The target is a DUF3489 domain-containing protein from Phenylobacterium sp., and the sequence used here may be just one domain of it. The site is mostly helical and rich in lysine and arginine, with a hydrophobic patch and several very small residues among the charges.

Target sequence: MPNTPEAKARARKPRAANPAPAPAIEIPKGKLGQLVTLMARPQGATLTEMMTASGWQAHSVRGVIAGAVKRKLGLEVVSLKTDGARTYRISAPAAS

The binder is an antibody Fv, and it started as: VH: QITLKESGPTLVKPTQTLTLTCTFSGFSLTTEAMAVSWIRQPPGKALEWLASIDDNDDEYYNPSLKSRLTVTKDTSKNQVVLTMTNMDPVDTATYYCARIDGTTIDYWGQGTLVTVSS VL: DIQMTQSPSSLSTSVGDRVTITCRASQDVDFLLAWYQQKPGKAPKLLIYDADDLQSGVASRFSGSGSGTDFTFTISSLQPEDVATYFCQQTLNDPLTFGQGTKLEIK

In silico complex, binder last:
Amino acid sequence: MPNTPEAKARARKPRAANPAPAPAIEIPKGKLGQLVTLMARPQGATLTEMMTASGWQAHSVRGVIAGAVKRKLGLEVVSLKTDGARTYRISAPAAS
Amino acid sequence: QITLKESGPTLVKPTQTLTLTCTFSGFSLTTEAMAVSWIRQPPGKALEWLASIDDNDDEYYNPSLKSRLTVTKDTSKNQVVLTMTNMDPVDTATYYCARIDGTTIDYWGQGTLVTVSS
Amino acid sequence: DIQMTQSPSSLSTSVGDRVTITCRASQDVDFLLAWYQQKPGKAPKLLIYDADDLQSGVASRFSGSGSGTDFTFTISSLQPEDVATYFCQQTLNDPLTFGQGTKLEIK
């Protein structure tokens, strides 16, 4: 559901109005792919969510984000600390 | 250029406390997912990880040695300090400090041999 | 703890030969495995990280493969300067653990 106004089913049939598409990313296999999927959500993911999904300790999750996600996969990851919790999100590609 | 160097005593008597300092340059321990790790290698034996401290001030210890280890850092001096209590001759080893970037140790110090002997 | 077991423990072969060393983890470590070279009296040097990525400045004859529990390190054509001990290491969980090493010599 992309947003509330479109949920009201205005007078015409939009082509299956999809929420904003996930970034055009090839999702890796295994735990790395799970982390990428979580961070690709509009709200991103907290460190705790990613630890739970992977079964990895905090340092390993943070290290994989810095290494494999950012360097190997080349994905742009932003993070924001709010109320003591850090959320990681794959940013949308800059407009070309 | 990234460098790390271990300093401290090379001879320690049994029961004494070992204090080693890692002085590094070419990177900052405030960079995301950066850590400094201590690893030792007894002569002719495998490497054994001891402790790490990261950019978040989180400390990580080998569970088999945790009661004997303390790791601290001073980011303004680019130093990490390892303290290991109650030294024993079996602790004779070369002690390395090393940089973890992300998950991987990518640069090592030259190491310092610490001999524990009466 | 995750145990890392290397095979063989030692290997003697000729310049130009292909060298293969294996590493087995007692638990699934995904791609989080590194390979190091250590020459006598020297600190280890990182060669391969994340199972198959070549570290910057490392010769292309070195490569790694595998995932999960079974990993392989390969030297495509052995050079005289490759005489060393080689170690794998899992980088997934504490305690970080290393293989016992493989000593490589030239016949």

Numbering runs sequentially along each chain and follows no antibody scheme. Binder residues are marked VH or VL, and unmarked residues belong to the target. Nothing was measured in a lab: every structure and every outcome below was predicted by computer.

In the starting model, acidic side chains met the target's positive charges. VH D54 and VH D55 paired with R62, VH E32 with K70, VH D101 with R71, and VL D52 and VL D53 with K72. VL F31, VL L32 and VL L92 shared the hydrophobic patch formed by the target's L32, W56, V64 and A68, while VH T103 lay against S60, G63 and V64. This design was the first running best, and each mutant was built on and compared with the running best of the moment.

## Mutant 1: VH D55→Q

Checked in silico, VH D55→Q looked like a downgrade. The aspartate, in CDR-H2, had formed a salt bridge with R62, whereas the glutamine could not be placed with any certainty. Glutamine can make hydrogen bonds but has no negative charge to offer an arginine, so the lost charge pairing is the likely cause. The aspartate stayed.

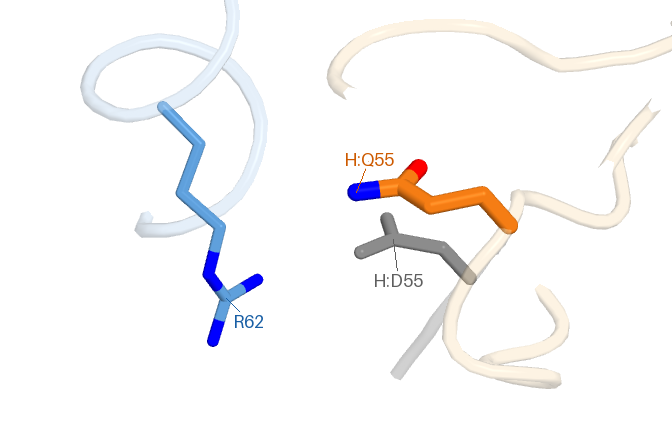
VH D55→Q beside R62, with the old side chain in gray, the new one in orange and the target in blue. Throughout, dashed lines are the polar contacts of just the one model drawn; the discussion ignores those that don't recur across predictions.

## Mutant 2: VH A33→Y

VH A33→Y probably made no real difference to binding, according to the prediction. The alanine in CDR-H1 had only grazed R62, G63 and A66. Tyrosine reached further, resting against R62, I65, A66 and Y88. Elsewhere, VL T91 gained a backbone hydrogen bond to S60, and VH E32 lost its salt bridge with K70. The gains and the loss may have cancelled, and the edit was not kept.

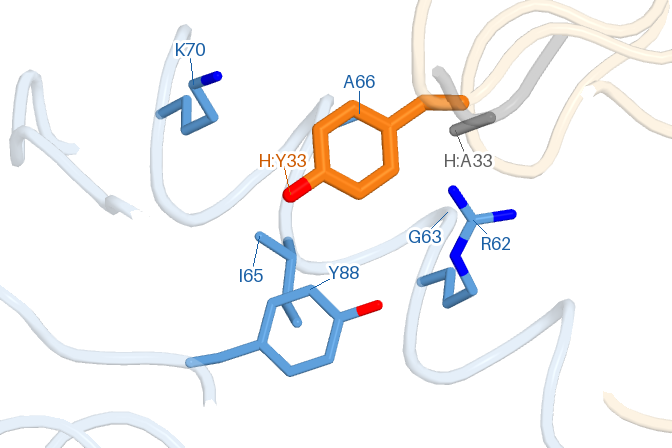
VH A33→Y with the target's R62, G63, I65, A66, K70 and Y88.

## Mutant 3: VH I100→N

In the VH I100→N mutant, predicted recognition of the target was intact. This CDR-H3 isoleucine had made no consistent contact with the target, and the asparagine merely brushed H59. The binding pose shifted, with VH E32 trading K70 for R62. Exchanging one basic partner for another may have been an even deal. The running best did not change.

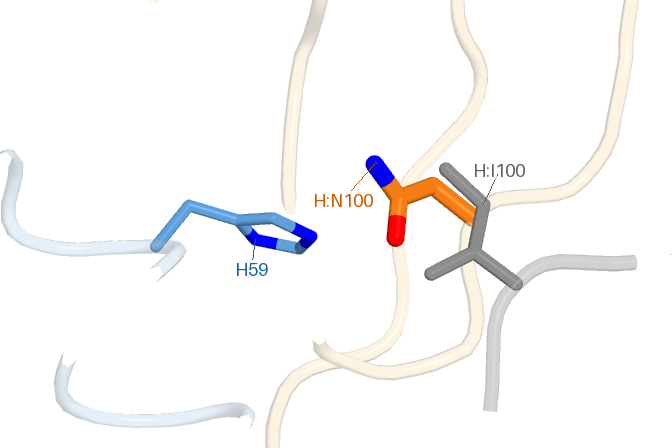
VH I100→N near the target's H59.

## Mutant 4: VH G102→A

The VH G102→A substitution enhanced predicted affinity for the target. Glycine at this CDR-H3 position had hardly reached G63, but alanine sat against it. A glycine in a helix leaves a shallow spot where a side chain would otherwise stand, and a methyl group plausibly fitted there. Alanine may also have made the binder's loop less floppy. The edit was carried forward in a new running best.

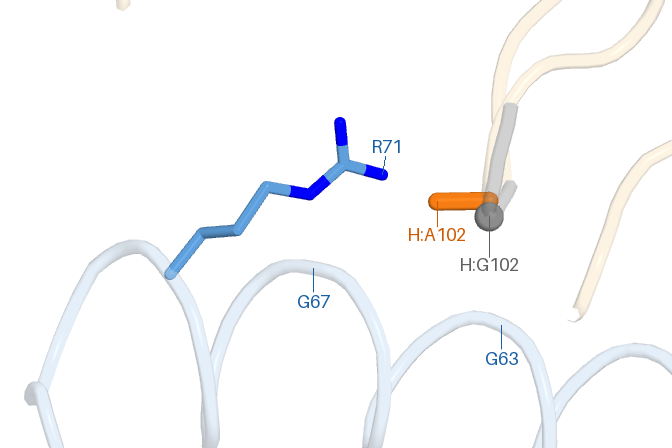
VH G102→A with the target's G63, G67 and R71.

## Mutant 5: VH T103→Y

The computed outcome of VH T103→Y was a greatly destabilized complex. Tyrosine touched G63 and V64, just as the CDR-H3 threonine had, so its bulk brought no new partners. Meanwhile VL F31 lost its hold on V64 and A68, and a new salt bridge between VL D50 and K72 did not make up the difference. The ring seems to have been too large for a position so near the helix, disturbing the hydrophobic packing next door. Threonine was retained.

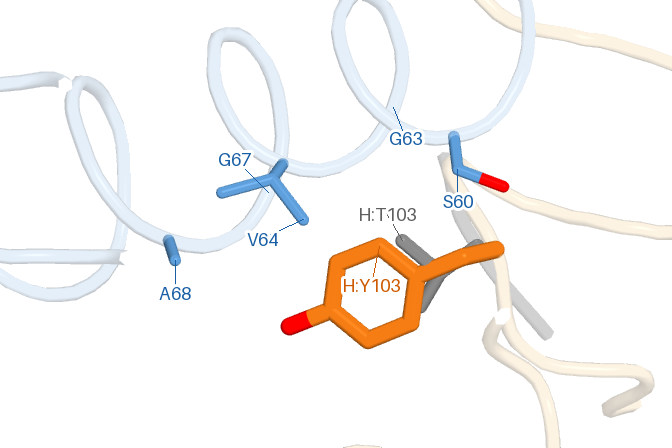
VH T103→Y with the target's S60, G63, V64, G67 and A68.

## Mutant 6: VH N56→S

In silico, VH N56→S looked like a step down. The CDR-H2 asparagine had made only glancing contact with R62, and serine formed a hydrogen bond to it. That would ordinarily count as a gain, so the contacts do not explain the result. The edit was dropped.

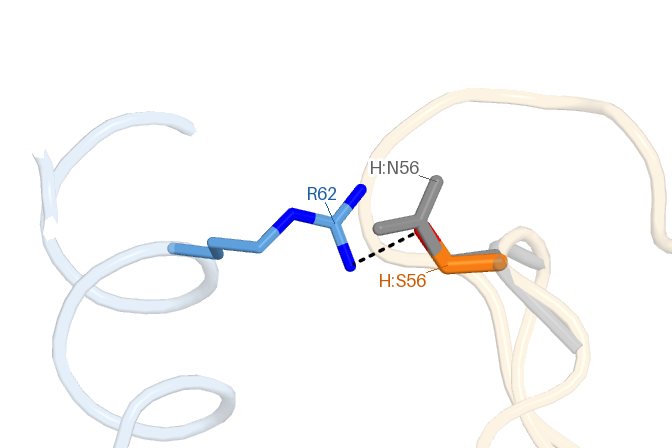
VH N56→S beside the target's R62.

## Mutant 7: VL L92→E

VL L92→E was predicted to impair binding severely. The leucine, in CDR-L3, had leaned on W56 while making a backbone hydrogen bond to S60. Glutamate preserved both and added a salt bridge with K31 and a hydrogen bond to W56. Those additions may have come at too high a price: a carboxylate must shed water to sit against a tryptophan, whereas leucine gains from being buried there. Leucine stayed.

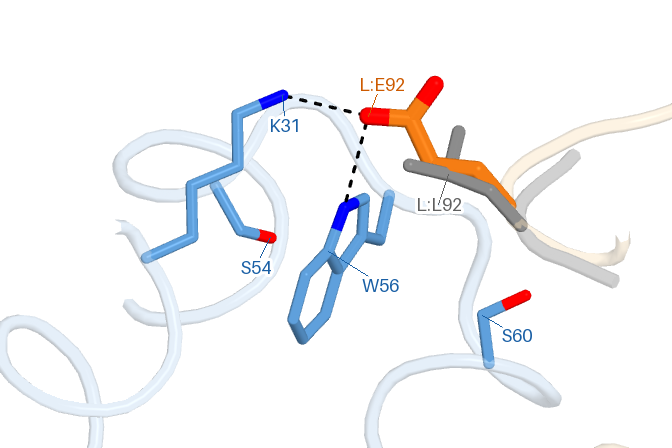
VL L92→E with the target's K31, S54, W56 and S60.

## Mutant 8: VH Y60→E

With VH Y60→E, modelled recognition of the target was about the same. The CDR-H2 tyrosine had rested against H59, and glutamate did too. Since such different side chains served equally well, this contact apparently did not depend on an aromatic ring. The running best kept its tyrosine.

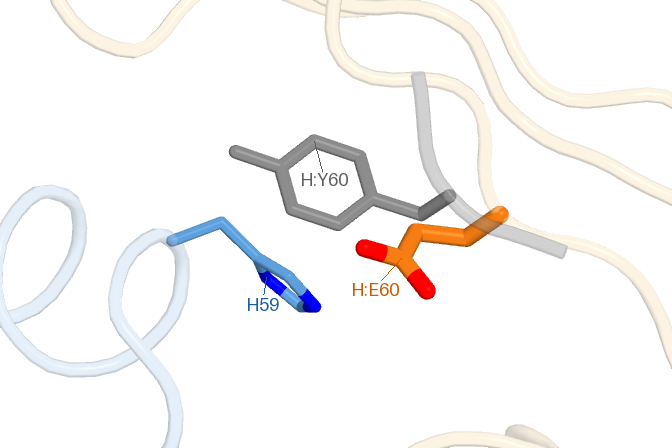
VH Y60→E next to the target's H59.

## Mutant 9: VL D53→V

The VL D53→V substitution was roughly neutral for predicted affinity. It exchanged a CDR-L2 salt bridge with K72 for a faint touch on the same lysine. Neighboring VL D52 had also paired with K72 in the starting model, which may be why this charge could be spared. The edit was not carried forward.

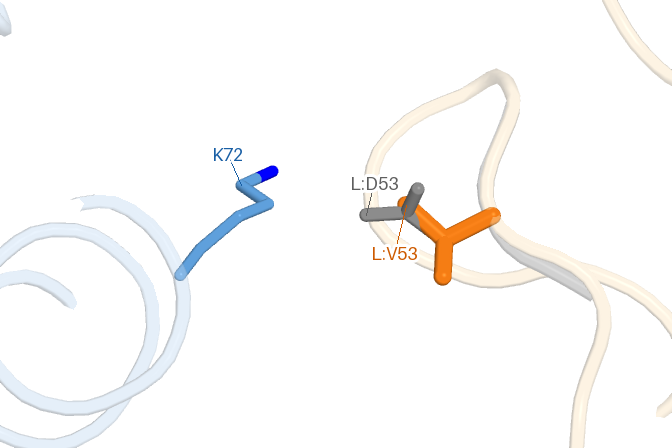
VL D53→V beside the target's K72.

## Mutant 10: VL L92→F

The modelled result of VL L92→F was a less stable complex. Like leucine, phenylalanine lay against W56 and kept the backbone hydrogen bond to S60, so the contacts alone give no reason for the drop. It cost less than glutamate had, which suggests that the position favored a nonpolar side chain, and that leucine's branched shape fitted better than a flat ring. Leucine again stayed.

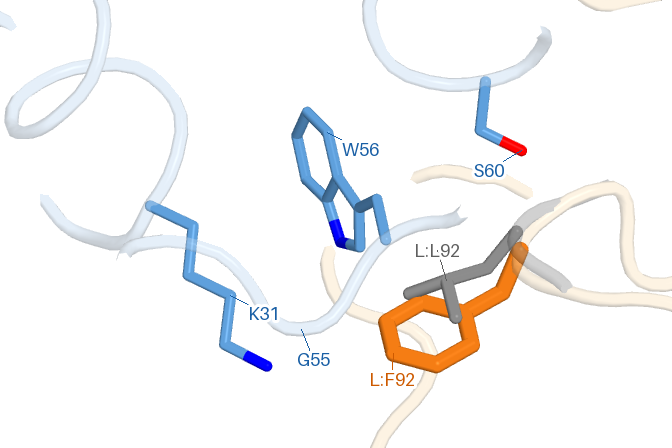
VL L92→F with the target's K31, G55, W56 and S60.

## Mutant 11: VH D54→Y

Checked computationally, VH D54→Y looked like an upgrade. This CDR-H2 position gave up its salt bridge with R62, and the tyrosine instead settled against H59 and hydrogen-bonded to it. Elsewhere, VH A102 gained packing against A66 and VL D53 against K72, while VL N93 lost a hydrogen bond to the backbone of Q57.

Tyrosine offers a histidine both a ring and a polar group. That pairing, along with the closer fit elsewhere, may have outweighed the lost charge in this design, especially with VH D55 still available to R62. The mutant became the running best, now carrying VH Y54 and VH A102.

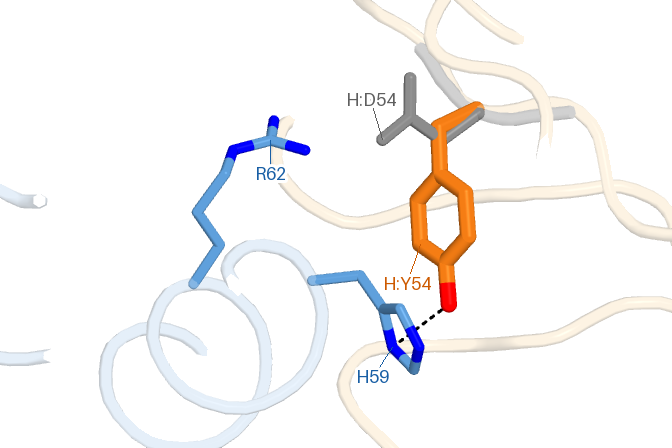
VH D54→Y with the target's H59 and R62.

## Mutant 12: VL D94→M

VL D94→M probably improved binding, going by the prediction. The CDR-L3 aspartate had touched and hydrogen-bonded to both Q57 and H59. Methionine kept the backbone hydrogen bond to Q57 and the packing against H59, without the side-chain hydrogen bonds. VL N93 came to rest on Q57, and VH Y54 lost its hydrogen bond to H59.

One reading is that a flexible, nonpolar side chain covered H59 more cheaply than a charged one that had to give up its water. VL M94 joined the running best.

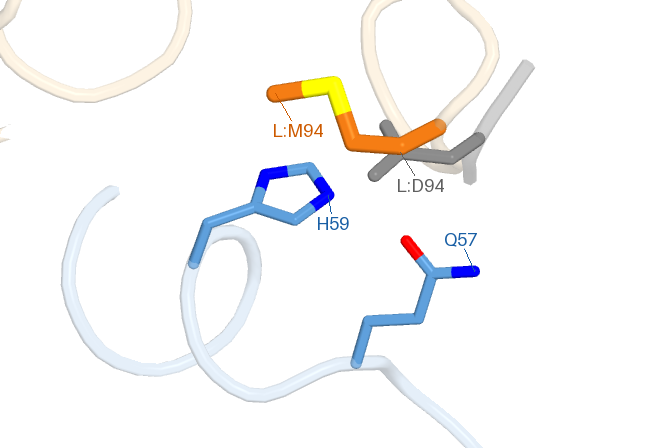
VL D94→M with the target's Q57 and H59.

## Mutant 13: VL N93→H

In the VL N93→H mutant, computed recognition of the target was essentially unchanged. Histidine maintained the CDR-L3 asparagine's contact with Q57 and added a hydrogen bond to it. Such a bond may do little more than replace one made with water. The asparagine was retained.

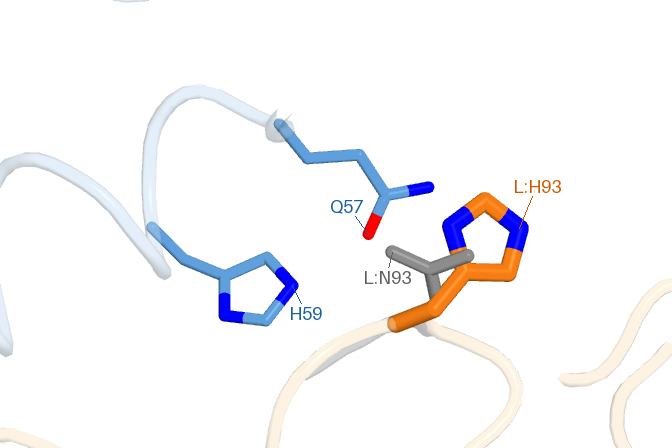
VL N93→H near the target's Q57 and H59.

## Mutant 14: VH A33→F

The VH A33→F substitution sharply reduced predicted affinity. Where alanine had skimmed R62, G63 and A66, phenylalanine pressed on R62 and A66, and VH E32 lost its salt bridge with R62.

Size alone cannot be the explanation, because tyrosine had been tolerated here. That earlier design still had VH D54 to pair with R62, however, and without it the VH E32 bridge may have mattered more. The missing hydroxyl could also have contributed, and these mutants cannot separate the two ideas. Alanine stayed.

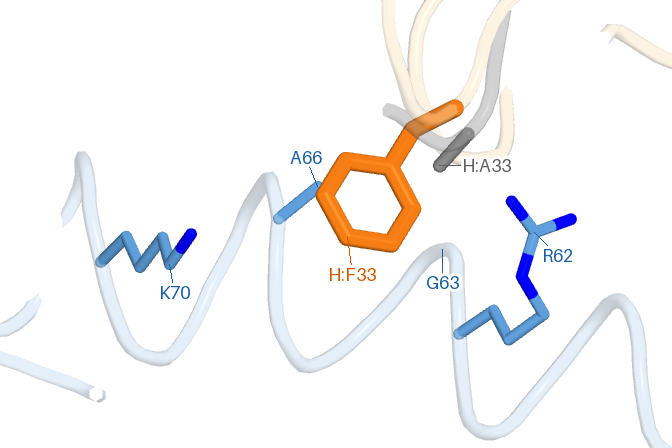
VH A33→F with the target's R62, G63, A66 and K70.

## Mutant 15: VH A102→W

The predicted outcome of VH A102→W was a far less stable complex. Tryptophan kept alanine's contacts with G63 and A66 and extended to G67 and R71, so no lost contact accounts for the drop. More likely, a space that suited a methyl group could not comfortably hold an indole. Alanine, which had outperformed both a smaller and a much larger residue, remained.

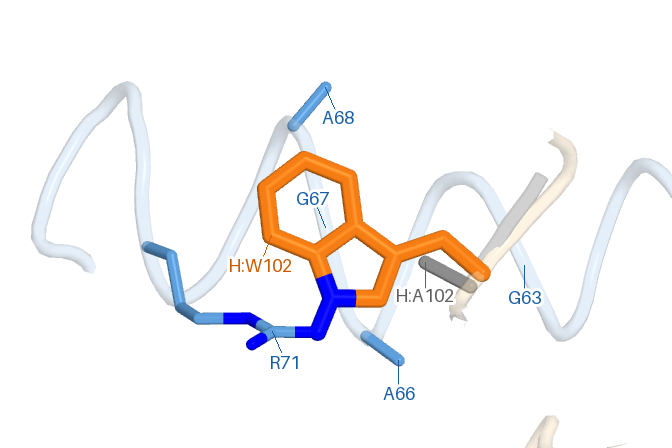
VH A102→W with the target's G63, A66, G67, A68 and R71.

## Mutant 16: VH Y54→D

Checked in silico, the reversal VH Y54→D looked like a wash. The tyrosine's contact with H59 gave way to the original salt bridge with R62, and VH E32 moved from R62 to K70. Tyrosine had been preferred earlier, but its hydrogen bond to H59 disappeared when VL M94 arrived, which may have erased its lead. The running best kept VH Y54.

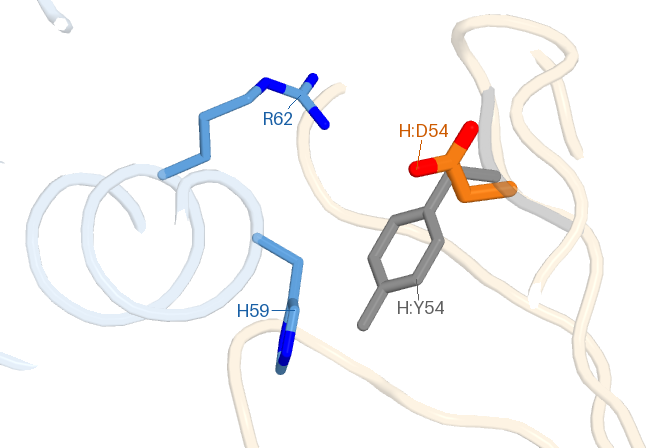
VH Y54→D with the target's H59 and R62.

## What the target wants from a binder

The overall best design carried VH D54→Y, VH G102→A and VL D94→M. It was predicted to bind far better than the start, and its interface was modelled with confidence.

Final sequence: VH: QITLKESGPTLVKPTQTLTLTCTFSGFSLTTEAMAVSWIRQPPGKALEWLASIYDNDDEYYNPSLKSRLTVTKDTSKNQVVLTMTNMDPVDTATYYCARIDATTIDYWGQGTLVTVSS VL: DIQMTQSPSSLSTSVGDRVTITCRASQDVDFLLAWYQQKPGKAPKLLIYDADDLQSGVASRFSGSGSGTDFTFTISSLQPEDVATYFCQQTLNMPLTFGQGTKLEIK

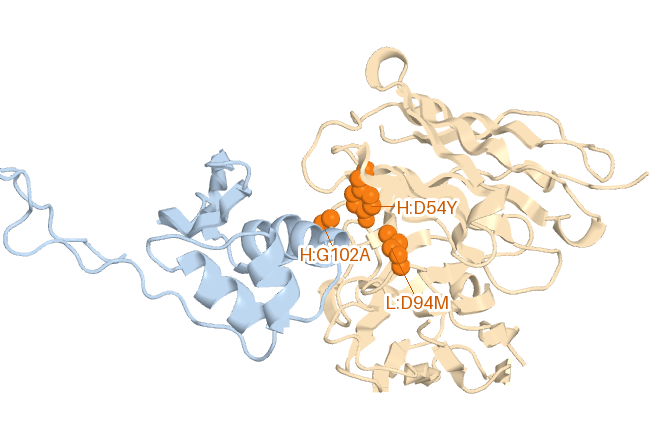
The whole final complex, with the target in pale blue, the binder in pale orange and the side chains that differ from the start as orange spheres.

The predictions favored acidic partners for the target's basic residues, most clearly VH D55 at R62, where VH E32 also paired and VH N56 did better than serine. VH D101 met R71 and VL D52 met K72, though neither was varied. The charge on VL D53 was dispensable.

Against the helix around G63, they favored compact side chains: alanine at VH 102 and threonine at VH 103. The hydrophobic patch was covered by VL F31 and VL L32, both left unedited, and by VL L92, where leucine was the best partner tried for W56. Near H59, methionine was preferred to aspartate at VL 94. With it in place, VH 54 could be either tyrosine or aspartate, and VH 60 and VL 93 each tolerated the alternative tried.

The predictions argued against large aromatics at VH 102 and VH 103, phenylalanine at VH 33, a negative charge or a ring at VL 92, and removing the charge at VH 55. Extra contacts were a poor guide on their own. What the models favored was a close fit of small side chains along the helix, nonpolar cover for W56 and H59, and negative charge beside R62.